Student: How does a nanobody grip a helical patch of pyrin where oily and aromatic side chains lie among charged and polar ones?

Tutor: It has to cover the oily surface without stranding polar groups. Every structure and binding outcome we discuss is a computed prediction, not an assay result.

Student: Here is the pyrin target: MAKTPSDHLLSTLEELVPYDFEKFKFKLQNTSVQKEHSRIPRSQIQRARPVKMATLLVTYYGEEYAVQLTLQVLRAINQRLLAEELHRAAIQGHWRHLAQG

And the starting nanobody: QVQLQESGGGLVQAGGSLRLSCAASGQGVSLYNVGWFRQAPGKEREFVALILSIGYTTYYADSVQGRFTISRDNAETTVYLQMNSLKPEDTAVYYCAAQKSPYGSSRGNTVYWGQGTQVTVSS

This is the structural model for those sequences.
């Protein structure tokens, strides 16, 4: 079974060492979101471990925007290699799914 | 809107080579990621190769890695698929498709498809 965007998000967030995961959460709280989406409440972000964070991102933003937002935040906290890895996995998965319909 | 036209298909012996072209026309075509898919009779359509509109980053299905090369001529808005060391199992209708990145700032994710070009690889 192919990995979902949710799976890619979790893998990516789990690779952040604790300090960088805290930076990710801080930057996420201070990143603008598109107007049709409600922001994840700050208290939920602060309490989240990587599994919960991946779930929150997908729940609030849907798979596509969750990946876009995560890429934006990773780049802003100077995690460019990890952002490139997430983007590669997500876009490959996306294009494989285009084959099916 | 974008229009795609494939060409370059045909009959070739196993071990041979073919070069497919996907000519794109329309507004903003240079901003689109372009990929190739293929569908053999009785099988599901499958991903073959992808080239991103920026950075020339390429991706390939495992079954074609090392044998196929996707490339892009931005000046002519044409994407090529060079197919080397062809095998009978590469026989299929090959389609090109174009789409802006779903992970960028664009909200529209319309996928444009070509009509397909037949590739037949004989033993």
């Amino acid at each position: 079974m192919a990995k979902t965007p949710s799976d890619h998000l979790l893998s990516t967030l789990e690779e952040l060492v604790p300090y960088d995961f805290e930076k990710f959460k801080f930057k996420l709280q201070n990143t603008s979101v598109q107007k049709e989406h409600s922001r994840i409440p700050r208290s939920q972000i602060q309490r989240a471990r990587p599994v919960k964070m991946a779930t929150l991102l997908v729940t609030y933003y849907g798979e596509e925007y969750a990946v876009q937002l995560t890429l934006q935040v990773l780049r802003a906290i100077n995690q460019r290699l990890l952002a490139e890895e997430l983007h590669r996995a997500a876009i490959q998965g996306h294009w494989r799914h285009l084959a099916q319909g | 809107q974008v229009q795609l036209q494939e060409s370059g298909g045909g009959l070739v012996q196993a071990g041979g080579s073919l070069r497919l072209s996907c000519a794109a026309s329309g507004q903003g075509v240079s901003l689109y990621n372009v990929g190739w898919f293929r569908q053999a009779p009785g099988k599901e359509r499958e991903f073959v190769a992808l080239i991103l509109s920026i950075g020339y980053t390429t991706y390939y299905a495992d079954s074609v890695q090392g044998r196929f090369t996707i490339s892009r001529d931005n000046a002519e808005t044409t994407v090529y698929l060079q197919m080397n060391s062809l095998k009978p199992e590469d026989t299929a209708v090959y389609y090109c498709a174009a789409q802006k990145s779903p992970y960028g700032s664009s909200r529209g994710n319309t996928v444009y498809w070509g009509q397909g070009t037949q590739v037949t690889v004989s033993s």

Numbering runs sequentially along each chain, with no antibody scheme. Where do they meet?

Tutor: The binder's N33, F37, F47 and L50 surround pyrin's W95, while its CDR3 loop reaches pyrin's E64, Q68, I91 and H94. Each design is compared with the template, the best so far.

Student: After Q to Y at position 99 and N to R at position 109, both in CDR3, is the binder predicted to attach better?

Tutor: No, far less well. The binder's Q99 hydrogen-bonds to pyrin's H94 and rests against W95, while N109 only grazes pyrin's E64. The variant has no reliable placement, so neither mutation can be singled out.

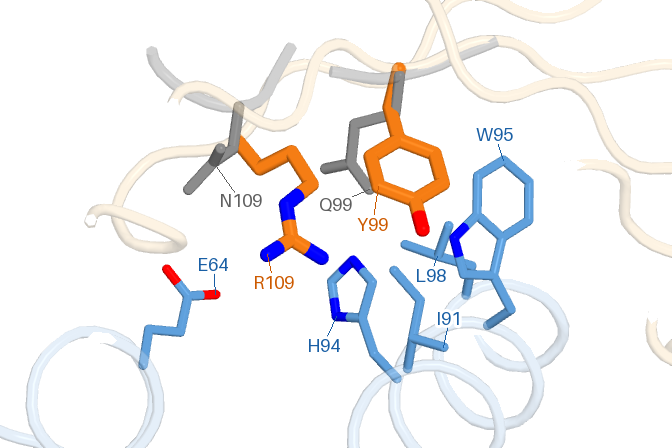
Q to Y at 99 and N to R at 109, overlaid on the earlier pose near pyrin's E64, H94 and W95, with old side chains gray, new ones orange and target residues blue. Only one of the repeated predictions is pictured each time, with dashes for its possible hydrogen bonds; the text goes by what most predictions agree on, which may be fewer bonds.

Student: Is it a worse binder after S to F at position 101?

Tutor: No, it is predicted to bind better and becomes the template. The serine skims pyrin's H87 and I91, and the phenylalanine finds no lasting partner. The benefit may be indirect: amid shifting loop contacts, the binder's P102 backbone gains a hydrogen bond to pyrin's W95, and its S106 gains one to E64.

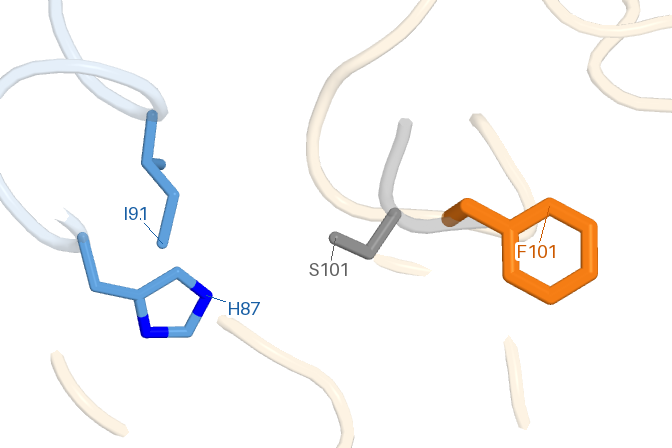
S to F at 101, with pyrin's H87 and I91.

Student: Is P to Y at position 102 an upgrade or a downgrade?

Tutor: A predicted downgrade. Either residue touches pyrin's I91 and bonds through its backbone to W95. However, the binder's neighboring Y103 trades pyrin's H87 and I91 for P5 and E64, perhaps a poorer seat in this loop.

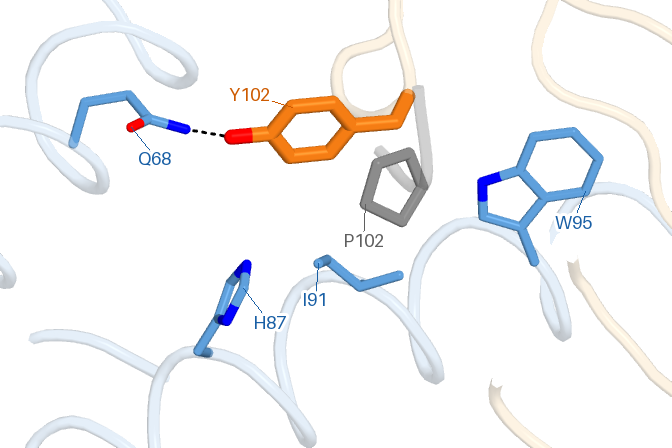
P to Y at 102, with pyrin's H87, I91 and W95.

Student: Does Y to P at position 59, in CDR2, improve attachment?

Tutor: No, the model has it attaching less well. The tyrosine lies across pyrin's R88, I91 and Q92, whereas proline reaches only Q92. Losing the ring's broad cover probably accounts for it.

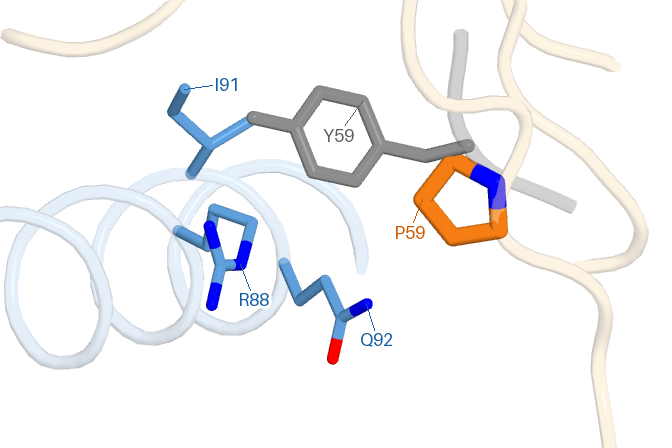
Y to P at 59, with pyrin's R88, I91 and Q92.

Student: Is binding worse with G to K at position 104?

Tutor: Yes, predicted binding is worse. The glycine brushes pyrin's E64 and H94. Lysine settles against E64 but forms no salt bridge, and the binder's S106 loses its hydrogen bond there. Opposite charges need suitable geometry to pay off.

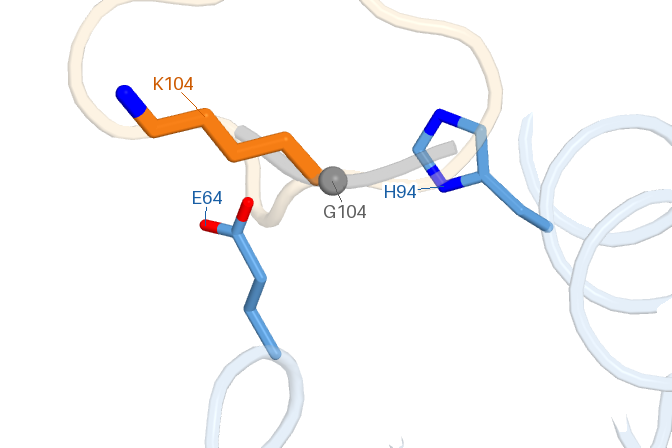
G to K at 104, with pyrin's E64 and H94.

Student: Upgrade or downgrade for Q to H at position 99?

Tutor: A downgrade in the prediction. Histidine touches pyrin's W95 and L98 but gives up glutamine's hydrogen bond to H94. The flexible amide seems better placed to reach that partner than a rigid ring.

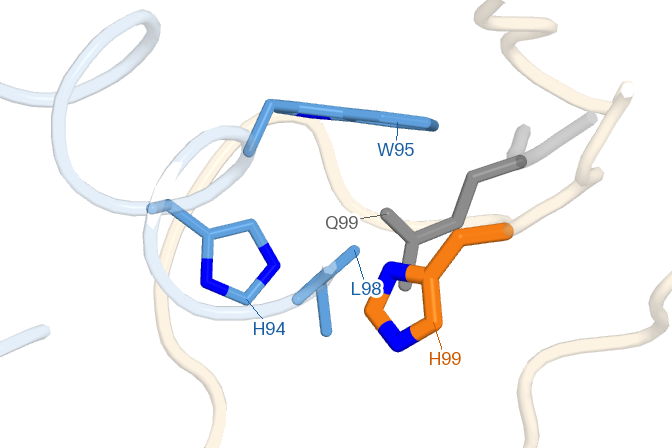
Q to H at 99, with pyrin's H94, W95 and L98.

Student: Does it attach better after S to D at position 106?

Tutor: No, it is modelled about as before, so the template stays. Serine hydrogen-bonds to pyrin's E64. Aspartate bonds to the backbone of E63 and E64 but brings its negative charge near theirs, so gain and repulsion may cancel.

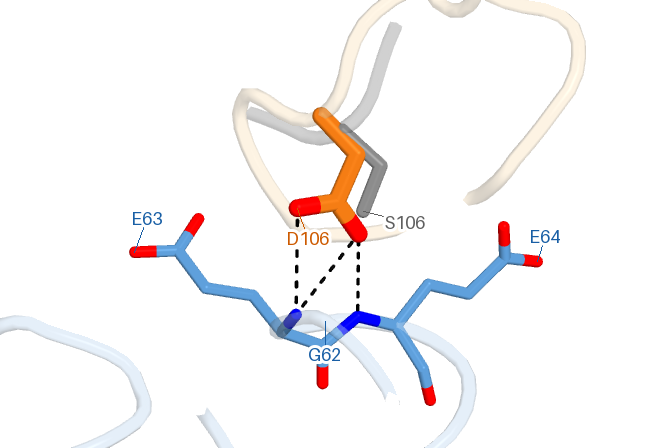
S to D at 106, with the old binder overlaid on the new pose by pyrin's G62, E63 and E64.

Student: Is it worse with S to G at position 106?

Tutor: No, expected binding is about the same, and we keep serine. Glycine drops the hydrogen bond and hardly reaches pyrin's E64, suggesting that this bond contributes little.

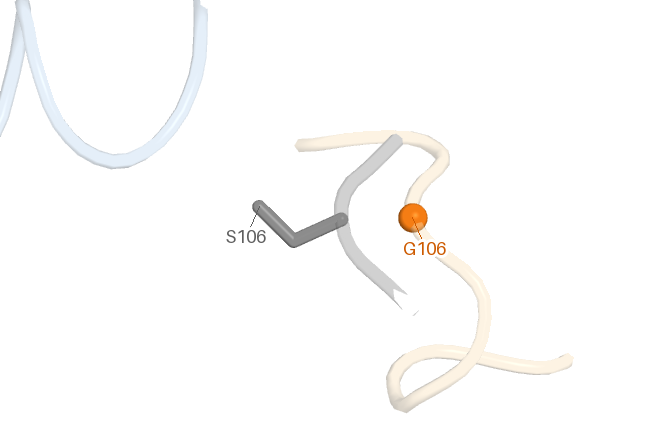
S to G at 106, with the old binder overlaid on the new pose and no target residue close enough to draw.

Student: How do F to E at position 101 and G to S at position 104 fare together?

Tutor: They are a large predicted upgrade and give the new template. Unlike phenylalanine, the binder's E101 lies against pyrin's H87 and hydrogen-bonds to it, a natural pairing of carboxylate and histidine. S104 merely skims pyrin's Q68, where glycine brushed E64 and H94. The binder's Y103 also shifts, gaining pyrin's E64, L71 and a bond to the A90 backbone. This design alone cannot divide the credit.

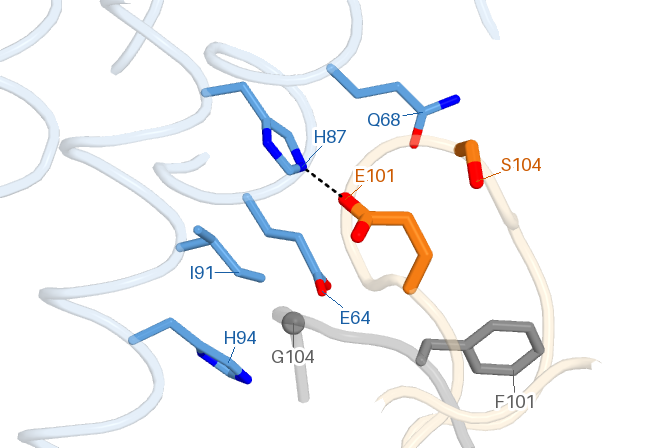
F to E at 101 and G to S at 104, with pyrin's E64, Q68, H87 and H94.

Student: Do Q to D at position 99 and S to P at position 104 help it attach?

Tutor: No, computed binding is much weaker. Aspartate still hydrogen-bonds to pyrin's H94, and proline leaves the edge of Q68 to rest on H94 too. But the binder's E101 loses pyrin's H87. Either mutation might be reshaping the loop.

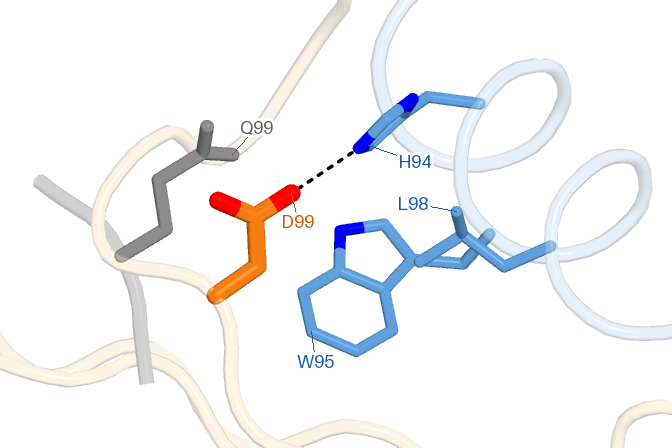
Q to D at 99, with pyrin's H94, W95 and L98.

Student: Is it a worse binder after G to S at position 35, in CDR1?

Tutor: Yes, far worse by prediction, with no dependable binding arrangement. The glycine just touches pyrin's W95. Having no side chain, it probably leaves room for that large ring, which even serine could crowd.

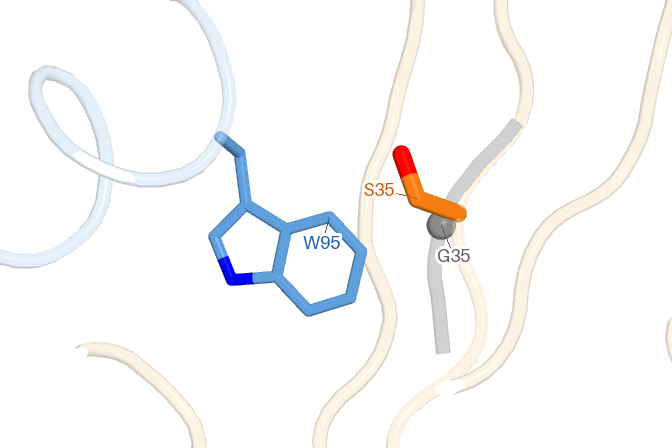
G to S at 35, with pyrin's W95.

Student: Which way do G to L at position 35 and E to G at position 101 take it?

Tutor: To a large predicted downgrade, with the complex again uncertain. Leucine adds bulk where glycine adjoined pyrin's W95, and removing the glutamate takes away the partner for pyrin's H87. Both could hurt.

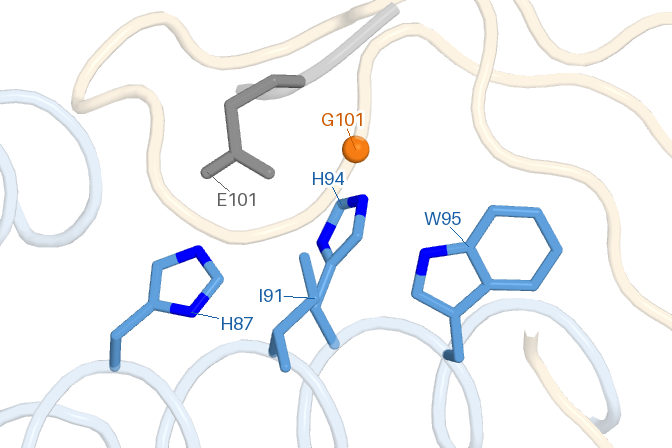
E to G at 101, overlaid on the earlier pose near pyrin's H87, I91, H94 and W95.

Student: Does L to D at position 50, in CDR2, make it attach better?

Tutor: No, it is expected to attach far less well. Leucine covers pyrin's I91 and W95. Aspartate hydrogen-bonds to H87 and W95, but the binder shifts: its N33, F47 and Y59 lose pyrin's W95, R96 and Q92, respectively. A charge seems a poor substitute for oily cover here.

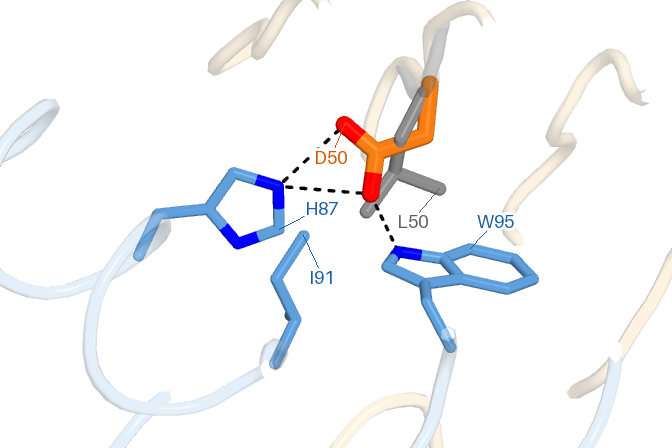
L to D at 50, with the old binder overlaid on the new pose by pyrin's H87, I91 and W95.

Student: Is binding worse after E to T at position 101?

Tutor: Yes, much worse in the model. Threonine, shorter and uncharged, loses the bond to pyrin's H87 and holds nothing steadily. Since the binder's S104 is unchanged, this supports a real role for glutamate in the earlier paired gain.

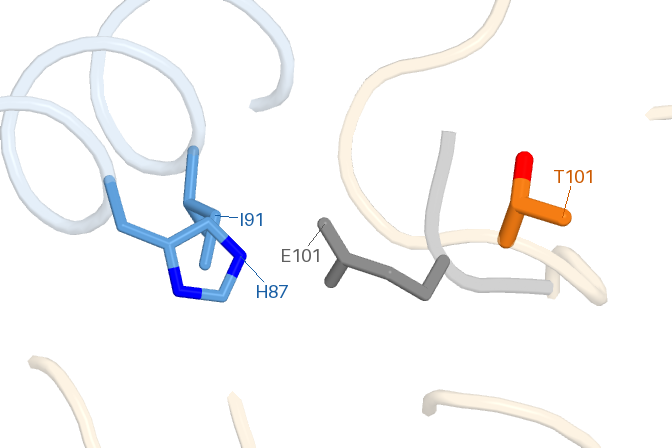
E to T at 101, with pyrin's H87 and I91.

Student: With E101 and S104 in the binder, is P to Y at position 102 an upgrade or a downgrade?

Tutor: A predicted upgrade, and it becomes the template. Proline touches pyrin's E64, I91 and H94, and tyrosine keeps E64 and H94. The binder's Y103 gains pyrin's H87, though it loses Q68 and the bond to A90. These contacts don't clearly explain the gain, but the same mutation hurt beside F101 and G104, so its neighbors evidently matter.

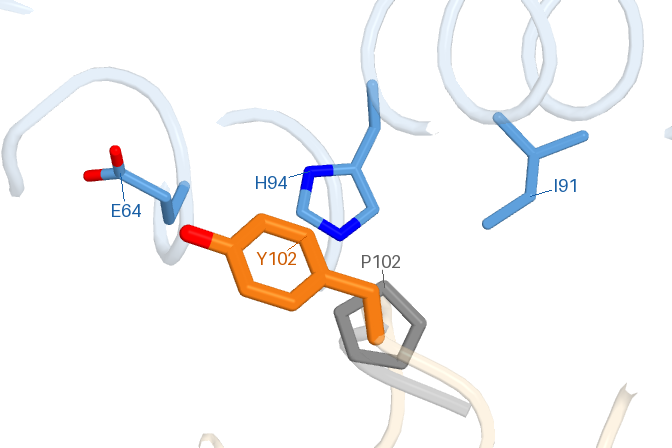
P to Y at 102, with pyrin's E64, I91 and H94.

Student: Is attachment better after N to K at position 109?

Tutor: No, it is predicted to be far poorer. Neither residue keeps hold of the target, yet the binder's E101 leaves pyrin's H87 for E64, which its Y102 loses. The lysine may disturb how the loop sits.

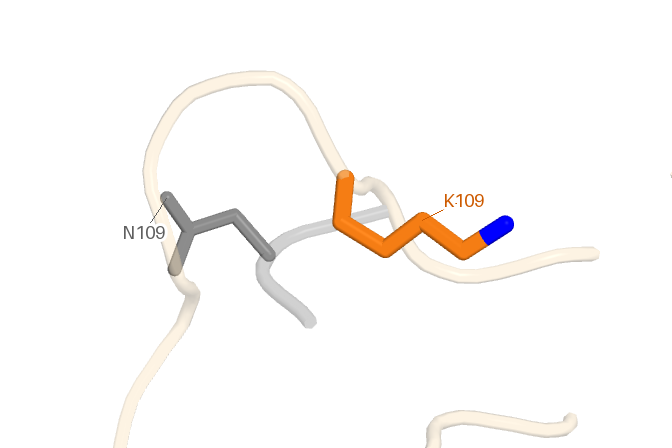
N to K at 109, with the old binder overlaid on the new pose and no target residue close enough to draw.

Student: Is it worse with V to F at position 34, in CDR1, and S to G at position 105?

Tutor: No, computed binding is about the same, and the template stands. Both residues at 34 only graze pyrin's W95. Glycine turns serine's faint contact with pyrin's Q68 into a backbone hydrogen bond, without evident net benefit.

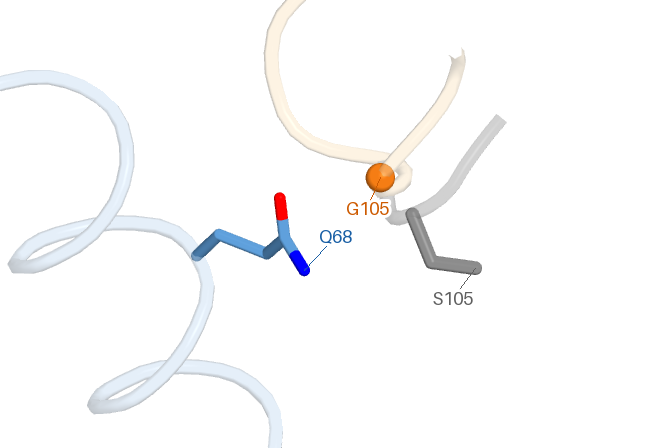
S to G at 105, with pyrin's Q68.

Student: And is V to F at position 34 alone an upgrade or a downgrade?

Tutor: Neither; the prediction is a sideways move, so valine stays. The larger side chain makes no more of pyrin's W95, perhaps because it points away.

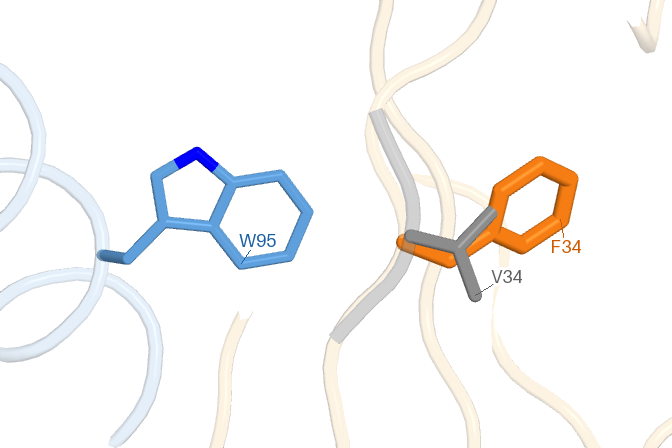
V to F at 34, with pyrin's W95.

Student: Which design is best overall?

Tutor: The one carrying E101, Y102 and S104, predicted to bind far better than the start, with a confidently modelled interface: QVQLQESGGGLVQAGGSLRLSCAASGQGVSLYNVGWFRQAPGKEREFVALILSIGYTTYYADSVQGRFTISRDNAETTVYLQMNSLKPEDTAVYYCAAQKEYYSSSRGNTVYWGQGTQVTVSS

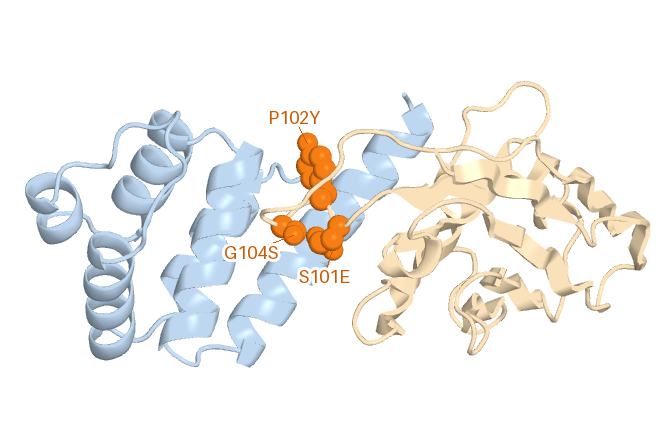
The final complex, with pyrin pale blue, the binder pale orange and side chains that differ from the start as orange spheres.

Student: So what does this target want?

Tutor: The predictions favor an oily, roomy cradle for pyrin's W95, with the binder's F37, F47 and L50 around it and glycine at 35. Broad aromatic cover comes from the binder's Y59, over pyrin's R88, I91 and Q92, and its Y103, over V67, A90 and I91. Pyrin's histidines suit well-placed polar partners: the binder's Q99 for H94 and E101 for H87. Tyrosine at 102 is favored in the loop that has E101 and S104, while 34 and 106 tolerate the changes tried.

In the binder, the predictions argue against a side chain at 35, aspartate at 50, proline at 59, histidine at 99, threonine at 101, and lysine at 104 or 109.